# Fitting a minibinder to an Oscillochloris glycosyl transferase

A protein surface that mixes greasy side chains, charges and backbone hydrogen-bonding groups poses a chemical problem: a binder must cover the nonpolar parts without leaving polar groups buried and unpaired. This site on a group 1 glycosyl transferase from Oscillochloris is such a surface. All structures and binding changes here are computed predictions, not observations.

The target: MTINGNSRLADRKIYQQEVFARLRMTGAEIDEVVISAADLPSQRAASTMLEVRINPRRYDVLLVDALACAAVAPWLDRWHAQRPLVVFYHALPRVTQAAQDAQDLTWDAPLLRADWFITLNMAERDGLVARGVPRERIMLAPAGSDSDSEQPSWDDTSDRVANALGAAIMARLVHAERKGGADAWNRPRSL

The starting 64-residue binder: MRVVIILEDMTREFLREFAERARRVLDGEEDDEEIEDYFEYFYRQYGVTLDELRARTRAYLARR

Predicted starting complex, target first:
């Protein structure tokens, strides 16, 4: 737990670096698309470019940072129809009331239809539950630690993230089998 | 496993400022054409109108 509020953005970047590196080491092929939008026209431009750059069929799962909600929202229904969607709430320690009010004004609401969610702490998880997200669709994956055995290691945290991605994929496969049972028997069996 | 990860590098200060401007527009305290244009563009694809956003905001504020 940090007491220092001025490290909030740095803590998020560290989380991303540690987790994504470990996912790659276990064999995940990760494409990172980073949106750097400092104003509303830049957000619109970024959103337009995402339509061109993202072909959901190239991936097994899409992982979206909750902060990217404005840029991704126009495409979410199209992408979600094709591949599982997981939302990554990179919660920082203690947010100001204004930042919490922004989230509570529901401008990230389009993301709540995702298959799975990842939160860094119980407060974010409880907030999603209060907004109607089933608790079983939320993976708690707190920031890791290199030093204290009482905190999760970065390996443990990365495993939880990987498990959420896998759960989203598996849930879609199970759902597809229930709807299309006859089609499922024609699947290729060899590898 | 093949994953695309879409990240936003927007600062939290920008997000806080945007959210407060948006709150004032949705709450009816301020006219802000930039915010209204953004909401119209943003929600056009989802079918969520500005009126629906205002209604949701009022319900939220009533619970606070």
């Amino acid at each position: 737990m940090t007491i220092n509020g001025n490290s909030r953005l740095a803590d998020r970047k560290i989380y991303q670096q540690e987790v994504f590196a470990r996912l790659r080491m276990t064999g995940a092929e990760i494409d990172e698309v980073v949106i750097s939008a400092a104003d509303l026209p830049s957000q619109r431009a970024a959103s337009t470019m995402l339509e061109v750059r993202i072909n959901p069929r190239r991936y097994d799962v899409l992982l979206v940072d909750a902060l990217a909600c404005a840029a991704v929202a126009p495409w979410l229904d199209r992408w979600h129809a094709q591949r599982p969607l997981v939302v990554f709430y990179h919660a920082l320690p203690r947010v100001t009331q204004a930042a919490q009010d922004a989230q509570d004004l529901t401008w990230d609401a389009p993301l709540l239809r995702a298959d799975w969610f990842i939160t860094l702490n119980m407060a974010e998880r409880d907030g999603l539950v209060a907004r109607g997200v089933p608790r079983e669709r939320i993976m708690l994956a707190p920031a890791g630690s290199d030093s204290d055995s009482e905190q999760p290691s970065w390996d443990d945290t990365s495993d939880r993230v990987a498990n959420a991605l896998g759960a989203a994929i598996m849930a879609r496969l199970v759902h597809a089998e229930r709807k299309g049972g006859a089609d499922a028997w024609n699947r290729p069996r060899s590898l | 496993m093949r994953v695309v990860i879409i990240l936003e590098d927007m600062t939290r200060e920008f997000l806080r400022e945007f959210a407060e401007r948006a709150r004032r527009v949705l709450d009816g305290e301020e006219d802000d054409e930039e915010i209204e244009d953004y909401f119209e563009y943003f929600y056009r694809q989802y079918g969520v109108t500005l009126d629906e956003l205002r209604a949701r905001t009022r319900a939220y504020l009533a619970r606070r």

Each variant makes substitutions in the best binder so far, called the template.

## 1. What comes of isoleucine in place of both Arg2 and Tyr46?

The variant is a poorer predicted binder. Its strand loses a charge and its second helix an aromatic ring, but neither it nor the starting design docks convincingly, so contacts offer no explanation.

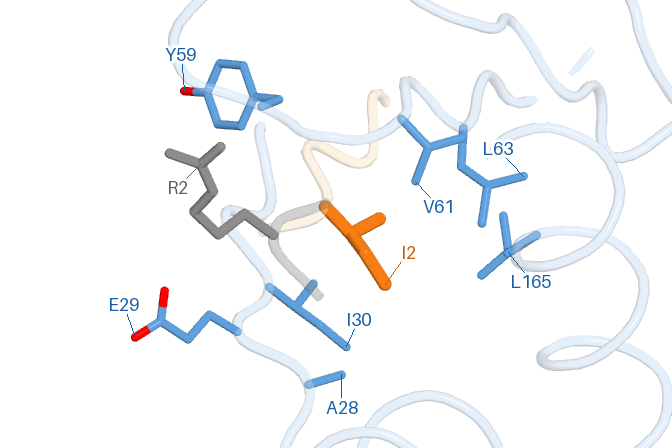
Isoleucine (orange) in place of Arg2 (gray), with target residues including Glu29, Tyr59 and Val61 in blue. In every panel, a dashed line is a polar contact in that particular model; some don't hold up in repeat predictions, and the text doesn't count them.

## 2. What about methionine in place of Arg2, aspartate in place of Ile6 and histidine in place of Tyr43?

This combination is predicted to weaken binding. Aspartate generally suits strands poorly, which may matter at binder position 6, but there is no reliable complex to check.

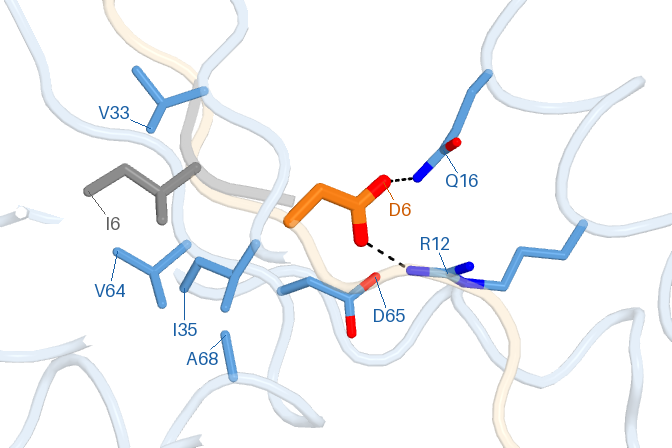
Aspartate in place of Ile6, with target Val33, Ile35 and Asp65.

## 3. How do isoleucine in place of Met10 and phenylalanine in place of Ala19 fare?

They come out behind in the prediction. Both put hydrophobic side chains on the binder, in a loop and the first helix, and its placement remains uncertain.

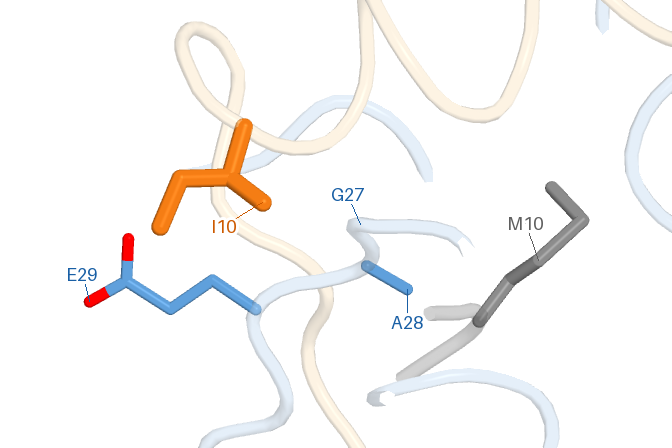
Isoleucine in place of Met10, with the old binder superimposed and target Gly27, Ala28 and Glu29.

## 4. What follows from valine in place of Ile5, aspartate in place of Tyr38 and serine in place of Gln45?

Predicted binding is essentially unchanged, so the starting design remains the template. The model does place this variant: its Val5 lies against target Phe20 and Leu63, its Asp38 forms a salt bridge with target Arg44, and its Ser45 grazes target Leu67. Why these contacts bring no gain is unclear.

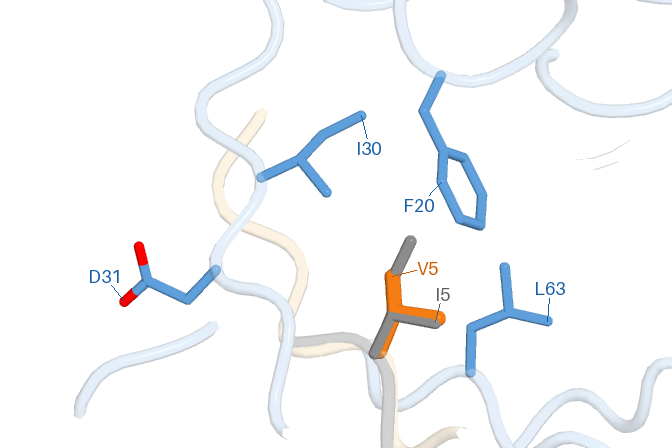
Valine in place of Ile5, with target Phe20, Ile30, Asp31 and Leu63.

## 5. What about glutamate in place of Val4 and serine in place of Tyr38?

The pair is expected to reduce affinity. The strand gains a charge and the second helix loses a ring, but without a trustworthy binding mode the cause stays open.

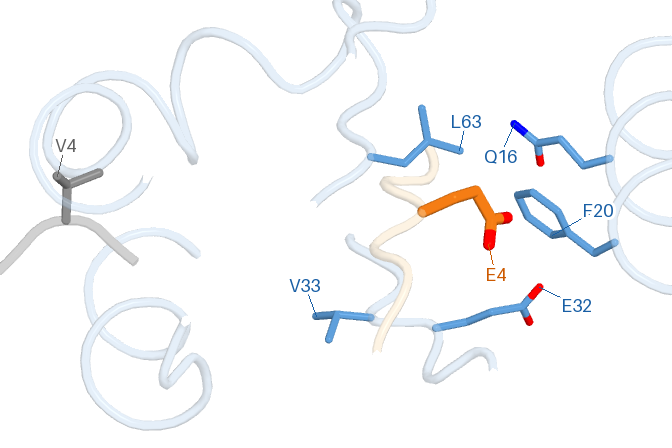
Glutamate in place of Val4, with the old binder superimposed and target Phe20, Glu32 and Leu63.

## 6. How do tyrosine in place of Leu7 and isoleucine in place of Tyr38 fare?

This variant is predicted to bind worse. A phenol ring joins the strand as another leaves the second helix, and no dependable contacts emerge to explain the result.

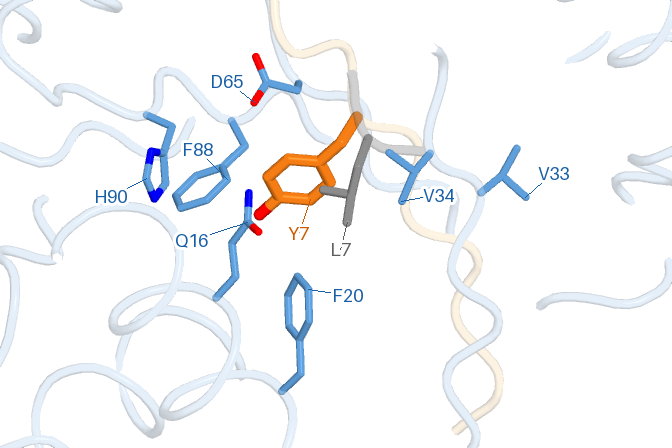
Tyrosine in place of Leu7, with target Gln16, Phe20 and Phe88.

## 7. How do tyrosine in place of Leu7 and glutamate in place of Met10 fare?

Together they are predicted to strengthen binding, and the variant becomes the template. The previously unsettled binder now docks. Its Tyr7 rests against target Gln16, Phe20, Val34 and Asp65, hydrogen-bonds to target Glu32, and pairs its backbone with target Val33 and Ile35. In the loop, binder Glu10 hydrogen-bonds to target Ser36.

A ring with a polar tip plausibly suits this mixed patch. Yet variant 6 also has Tyr7, so the accompanying substitution evidently matters.

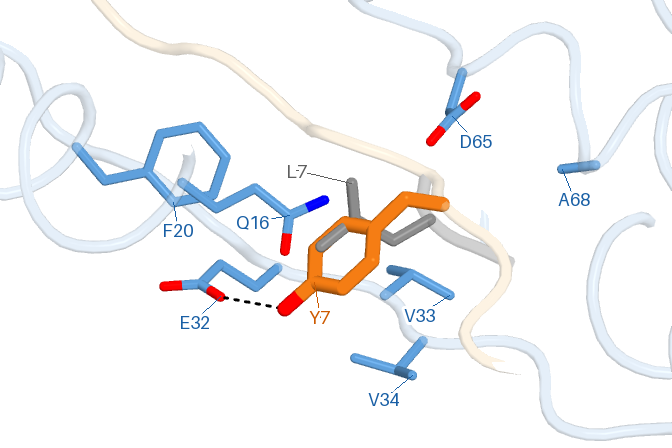
Tyrosine in place of Leu7, with target Gln16, Phe20 and Glu32.

## 8. What comes of leucine in place of Ala19, phenylalanine in place of Tyr43 and tyrosine in place of Arg56?

The trio comes out behind in the prediction, and docking becomes uncertain again. In the template, binder Ala19 touches target Pro93 and Val95, binder Tyr43 hydrogen-bonds to the backbone of target Leu105, and binder Arg56 pairs with target Asp104. Added bulk, a missing hydroxyl or a lost charge could each be responsible.

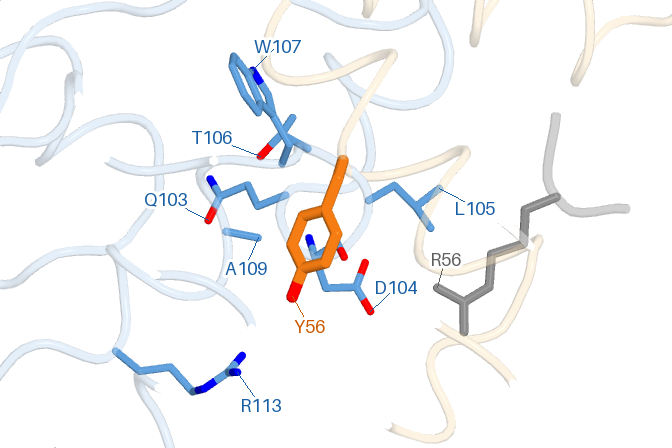
Tyrosine in place of Arg56, overlaid on the earlier pose, with target Asp104, Leu105 and Trp107.

## 9. What about threonine in place of Phe14 and glutamate in place of Asp37?

The variant is a far better predicted binder, and both substitutions carry forward. Binder Phe14, in the first helix, lies against target Ala38, Asp39, Leu40 and Gln43. In the variant the binder shifts, and its Thr14 hydrogen-bonds to the backbone of target Glu32 and Val34. Binder Arg12 gains a salt bridge to target Glu32 and binder Leu15 a backbone bond to target Val34, while binder Glu8 leaves target Leu67 and Ala68.

A small polar residue may let the helix approach the target's strand. Binder position 37 makes little contact before or after, which points toward threonine, though neither substitution is tested alone.

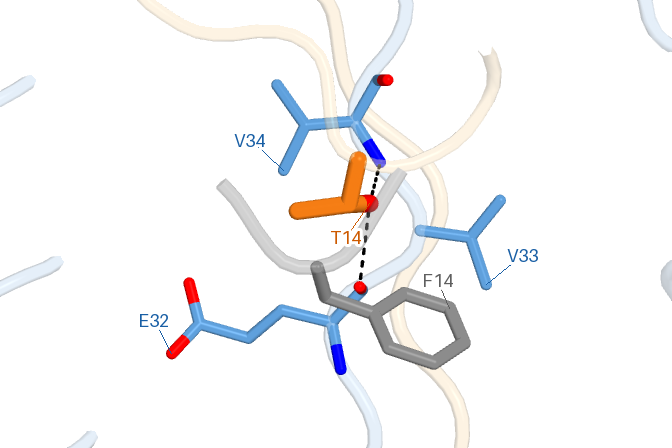
Threonine in place of Phe14, with the old binder superimposed and target Glu32, Val33 and Val34.

## 10. What follows from asparagine in place of Thr11, aspartate in place of Phe18 and leucine in place of Tyr38?

These are expected to enhance affinity, and all three enter the template. Binder Phe18 covers target Met49, Val52 and Arg53, whereas Asp18 forms a salt bridge with that arginine. Binder Leu38 gives up tyrosine's hydrogen bond to the backbone of target Ile54 and leans on target Arg53 and Asn55. Nearby, binder Tyr41 gains a hydrogen bond to target Gln82. Binder Asn11 loses threonine's bond to target Lys13.

The new charge pair and helix contacts may outweigh the losses, but the credit cannot be divided.

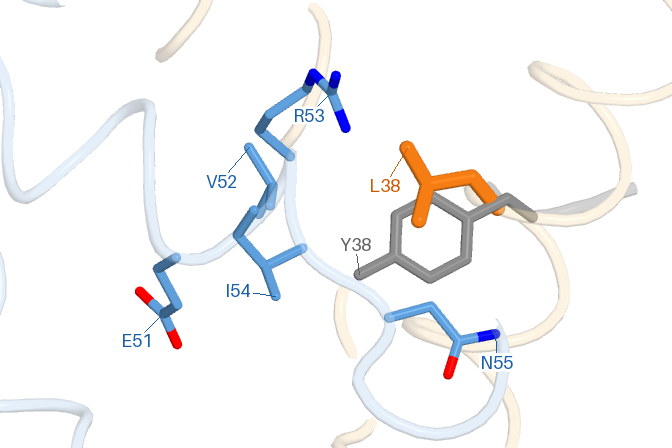
Leucine in place of Tyr38, with target Val52, Arg53, Ile54 and Asn55.

## 11. How do methionine in place of Tyr7, tryptophan in place of Asp9 and aspartate in place of Glu34 fare?

They are predicted to weaken binding sharply, leaving no well-defined complex. Methionine cannot reproduce the ring of binder Tyr7 or its hydrogen bond to target Glu32. Tryptophan might disturb the loop where binder Asp9 pairs with the backbone of target Ile35. Binder Glu34 only brushes target Arg58, making it a less likely cause.

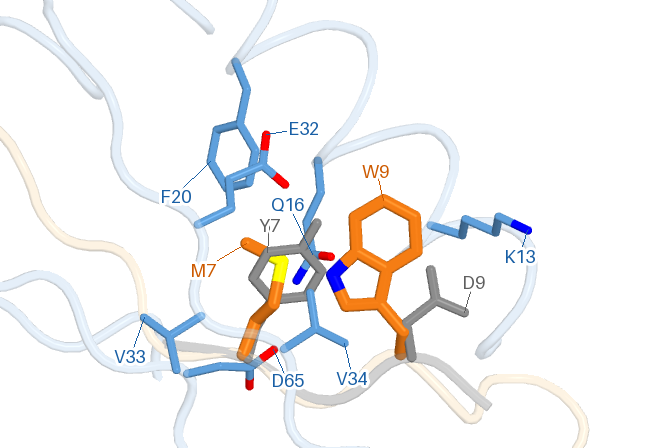
Methionine in place of Tyr7 and tryptophan in place of Asp9, with target Lys13, Phe20 and Glu32.

## 12. What comes of glycine in place of Arg12 and isoleucine in place of Ala22?

This variant falls far behind in the prediction. Glycine erases the salt bridge to target Glu32, and binder Glu13 and Thr14 lose hydrogen bonds too, suggesting that arginine steadies this stretch. Binder Ile22 reaches target Met49, which alanine does not, but apparently cannot compensate.

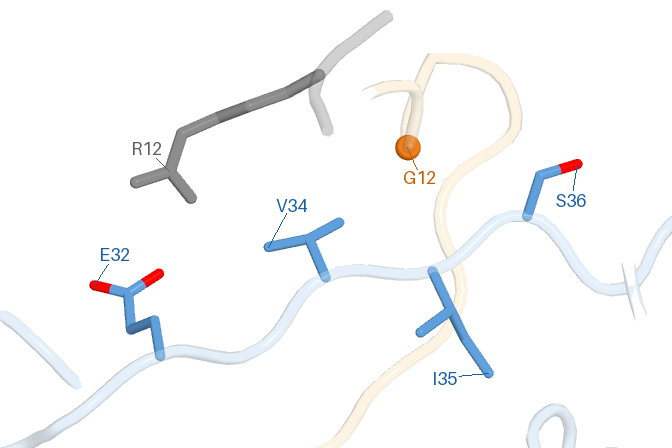
Glycine in place of Arg12, with target Glu32, Val34, Ile35 and Ser36.

## 13. What about glycine in place of Arg12, with leucine in place of both Phe42 and Val48?

The result is a much poorer predicted binder. The same salt bridge disappears. Binder Phe42 nestles against target Glu51, Val52 and Ile54, whereas Leu42 merely skims target Met49; binder Leu48 adds contact with target Val52. Two large setbacks now share Gly12, implicating it without isolating it.

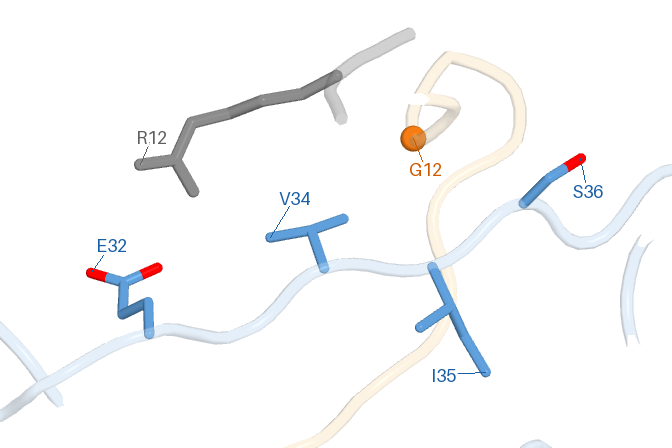
Glycine in place of Arg12, shown with target Glu32, Val34 and Ser36.

## 14. What follows from serine in place of Ile5 and leucine in place of Val48?

The pair is expected to reduce affinity greatly. Binder Ile5 sits among target Phe20, Ile30 and Leu63. Serine keeps the backbone bonds but, of those three, reaches only Phe20. The binder shifts and its Arg12 loses the salt bridge. Neither residue at binder position 48 makes lasting contact here, so lost hydrophobic packing is the likelier cause.

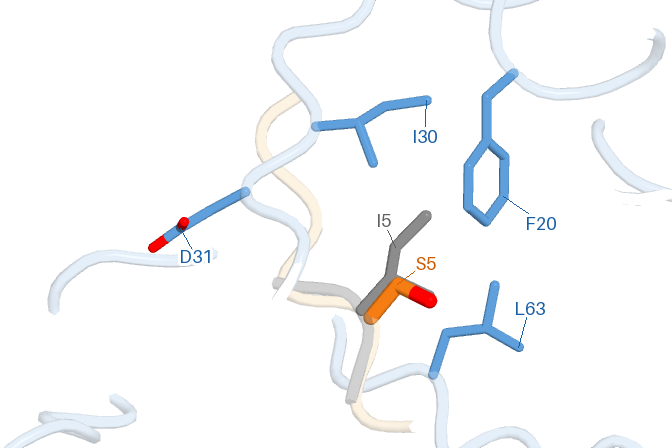
Serine in place of Ile5, with target Phe20, Ile30 and Leu63.

## 15. How do lysine in place of Glu8, serine in place of Asp18 and glutamine in place of Glu37 fare?

The variant is predicted to bind far worse. Binder Lys8 touches target Ile35 and Leu67, whereas glutamate meets target Ile35, Ala37 and Ala38. Binder Ser18 forfeits the salt bridge to target Arg53, and binder Gln37 adds only glancing contacts. The binder moves, separating its Arg12 from target Glu32. Losing both charge pairs may explain much of the decline.

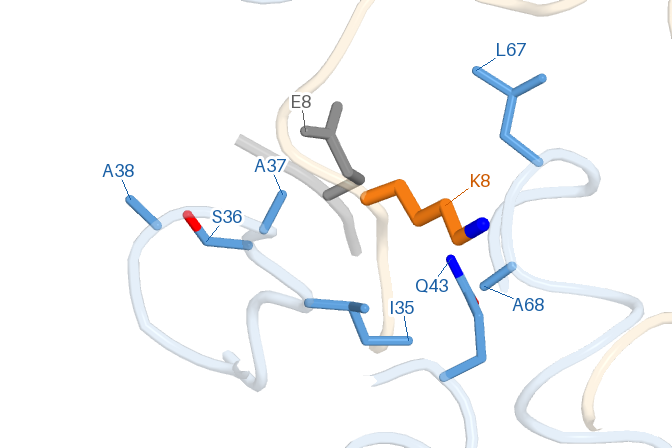
Lysine in place of Glu8, with target Ile35, Ala37 and Leu67.

## What does this target want from a binder?

Variant 10 is the best design overall, predicted to bind far better than the start. It carries Tyr7, Glu10, Asn11, Thr14, Asp18, Glu37 and Leu38.

Its sequence: MRVVIIYEDENRETLREDAERARRVLDGEEDDEEIEELFEYFYRQYGVTLDELRARTRAYLARR

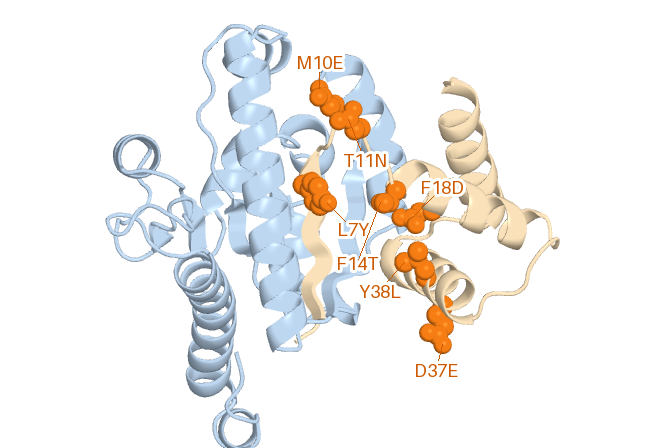
The final complex, with the target pale blue, the binder pale orange and side chains that differ from the start as orange spheres.

The predictions favor a binder strand that pairs with two target segments, Glu29 to Ile35 and Asp60 to Asp65. On that strand, hydrophobic Ile5 and Ile6 meet nonpolar target side chains, and Tyr7 offers a ring to target Phe20 and a hydroxyl to target Glu32.

Beyond the strand, they favor a positive residue at binder position 12 for target Glu32, a small hydrogen-bonding residue at 14, and a negative one at 18 for target Arg53. Binder Leu15, Leu38, Tyr41 and Phe42 supply packing around target residues 46 to 57.

The modelled setbacks argue against serine at binder position 5, glycine at 12, and giving up Tyr7 or Asp18. Because every variant combines substitutions, these preferences remain inferences about individual positions.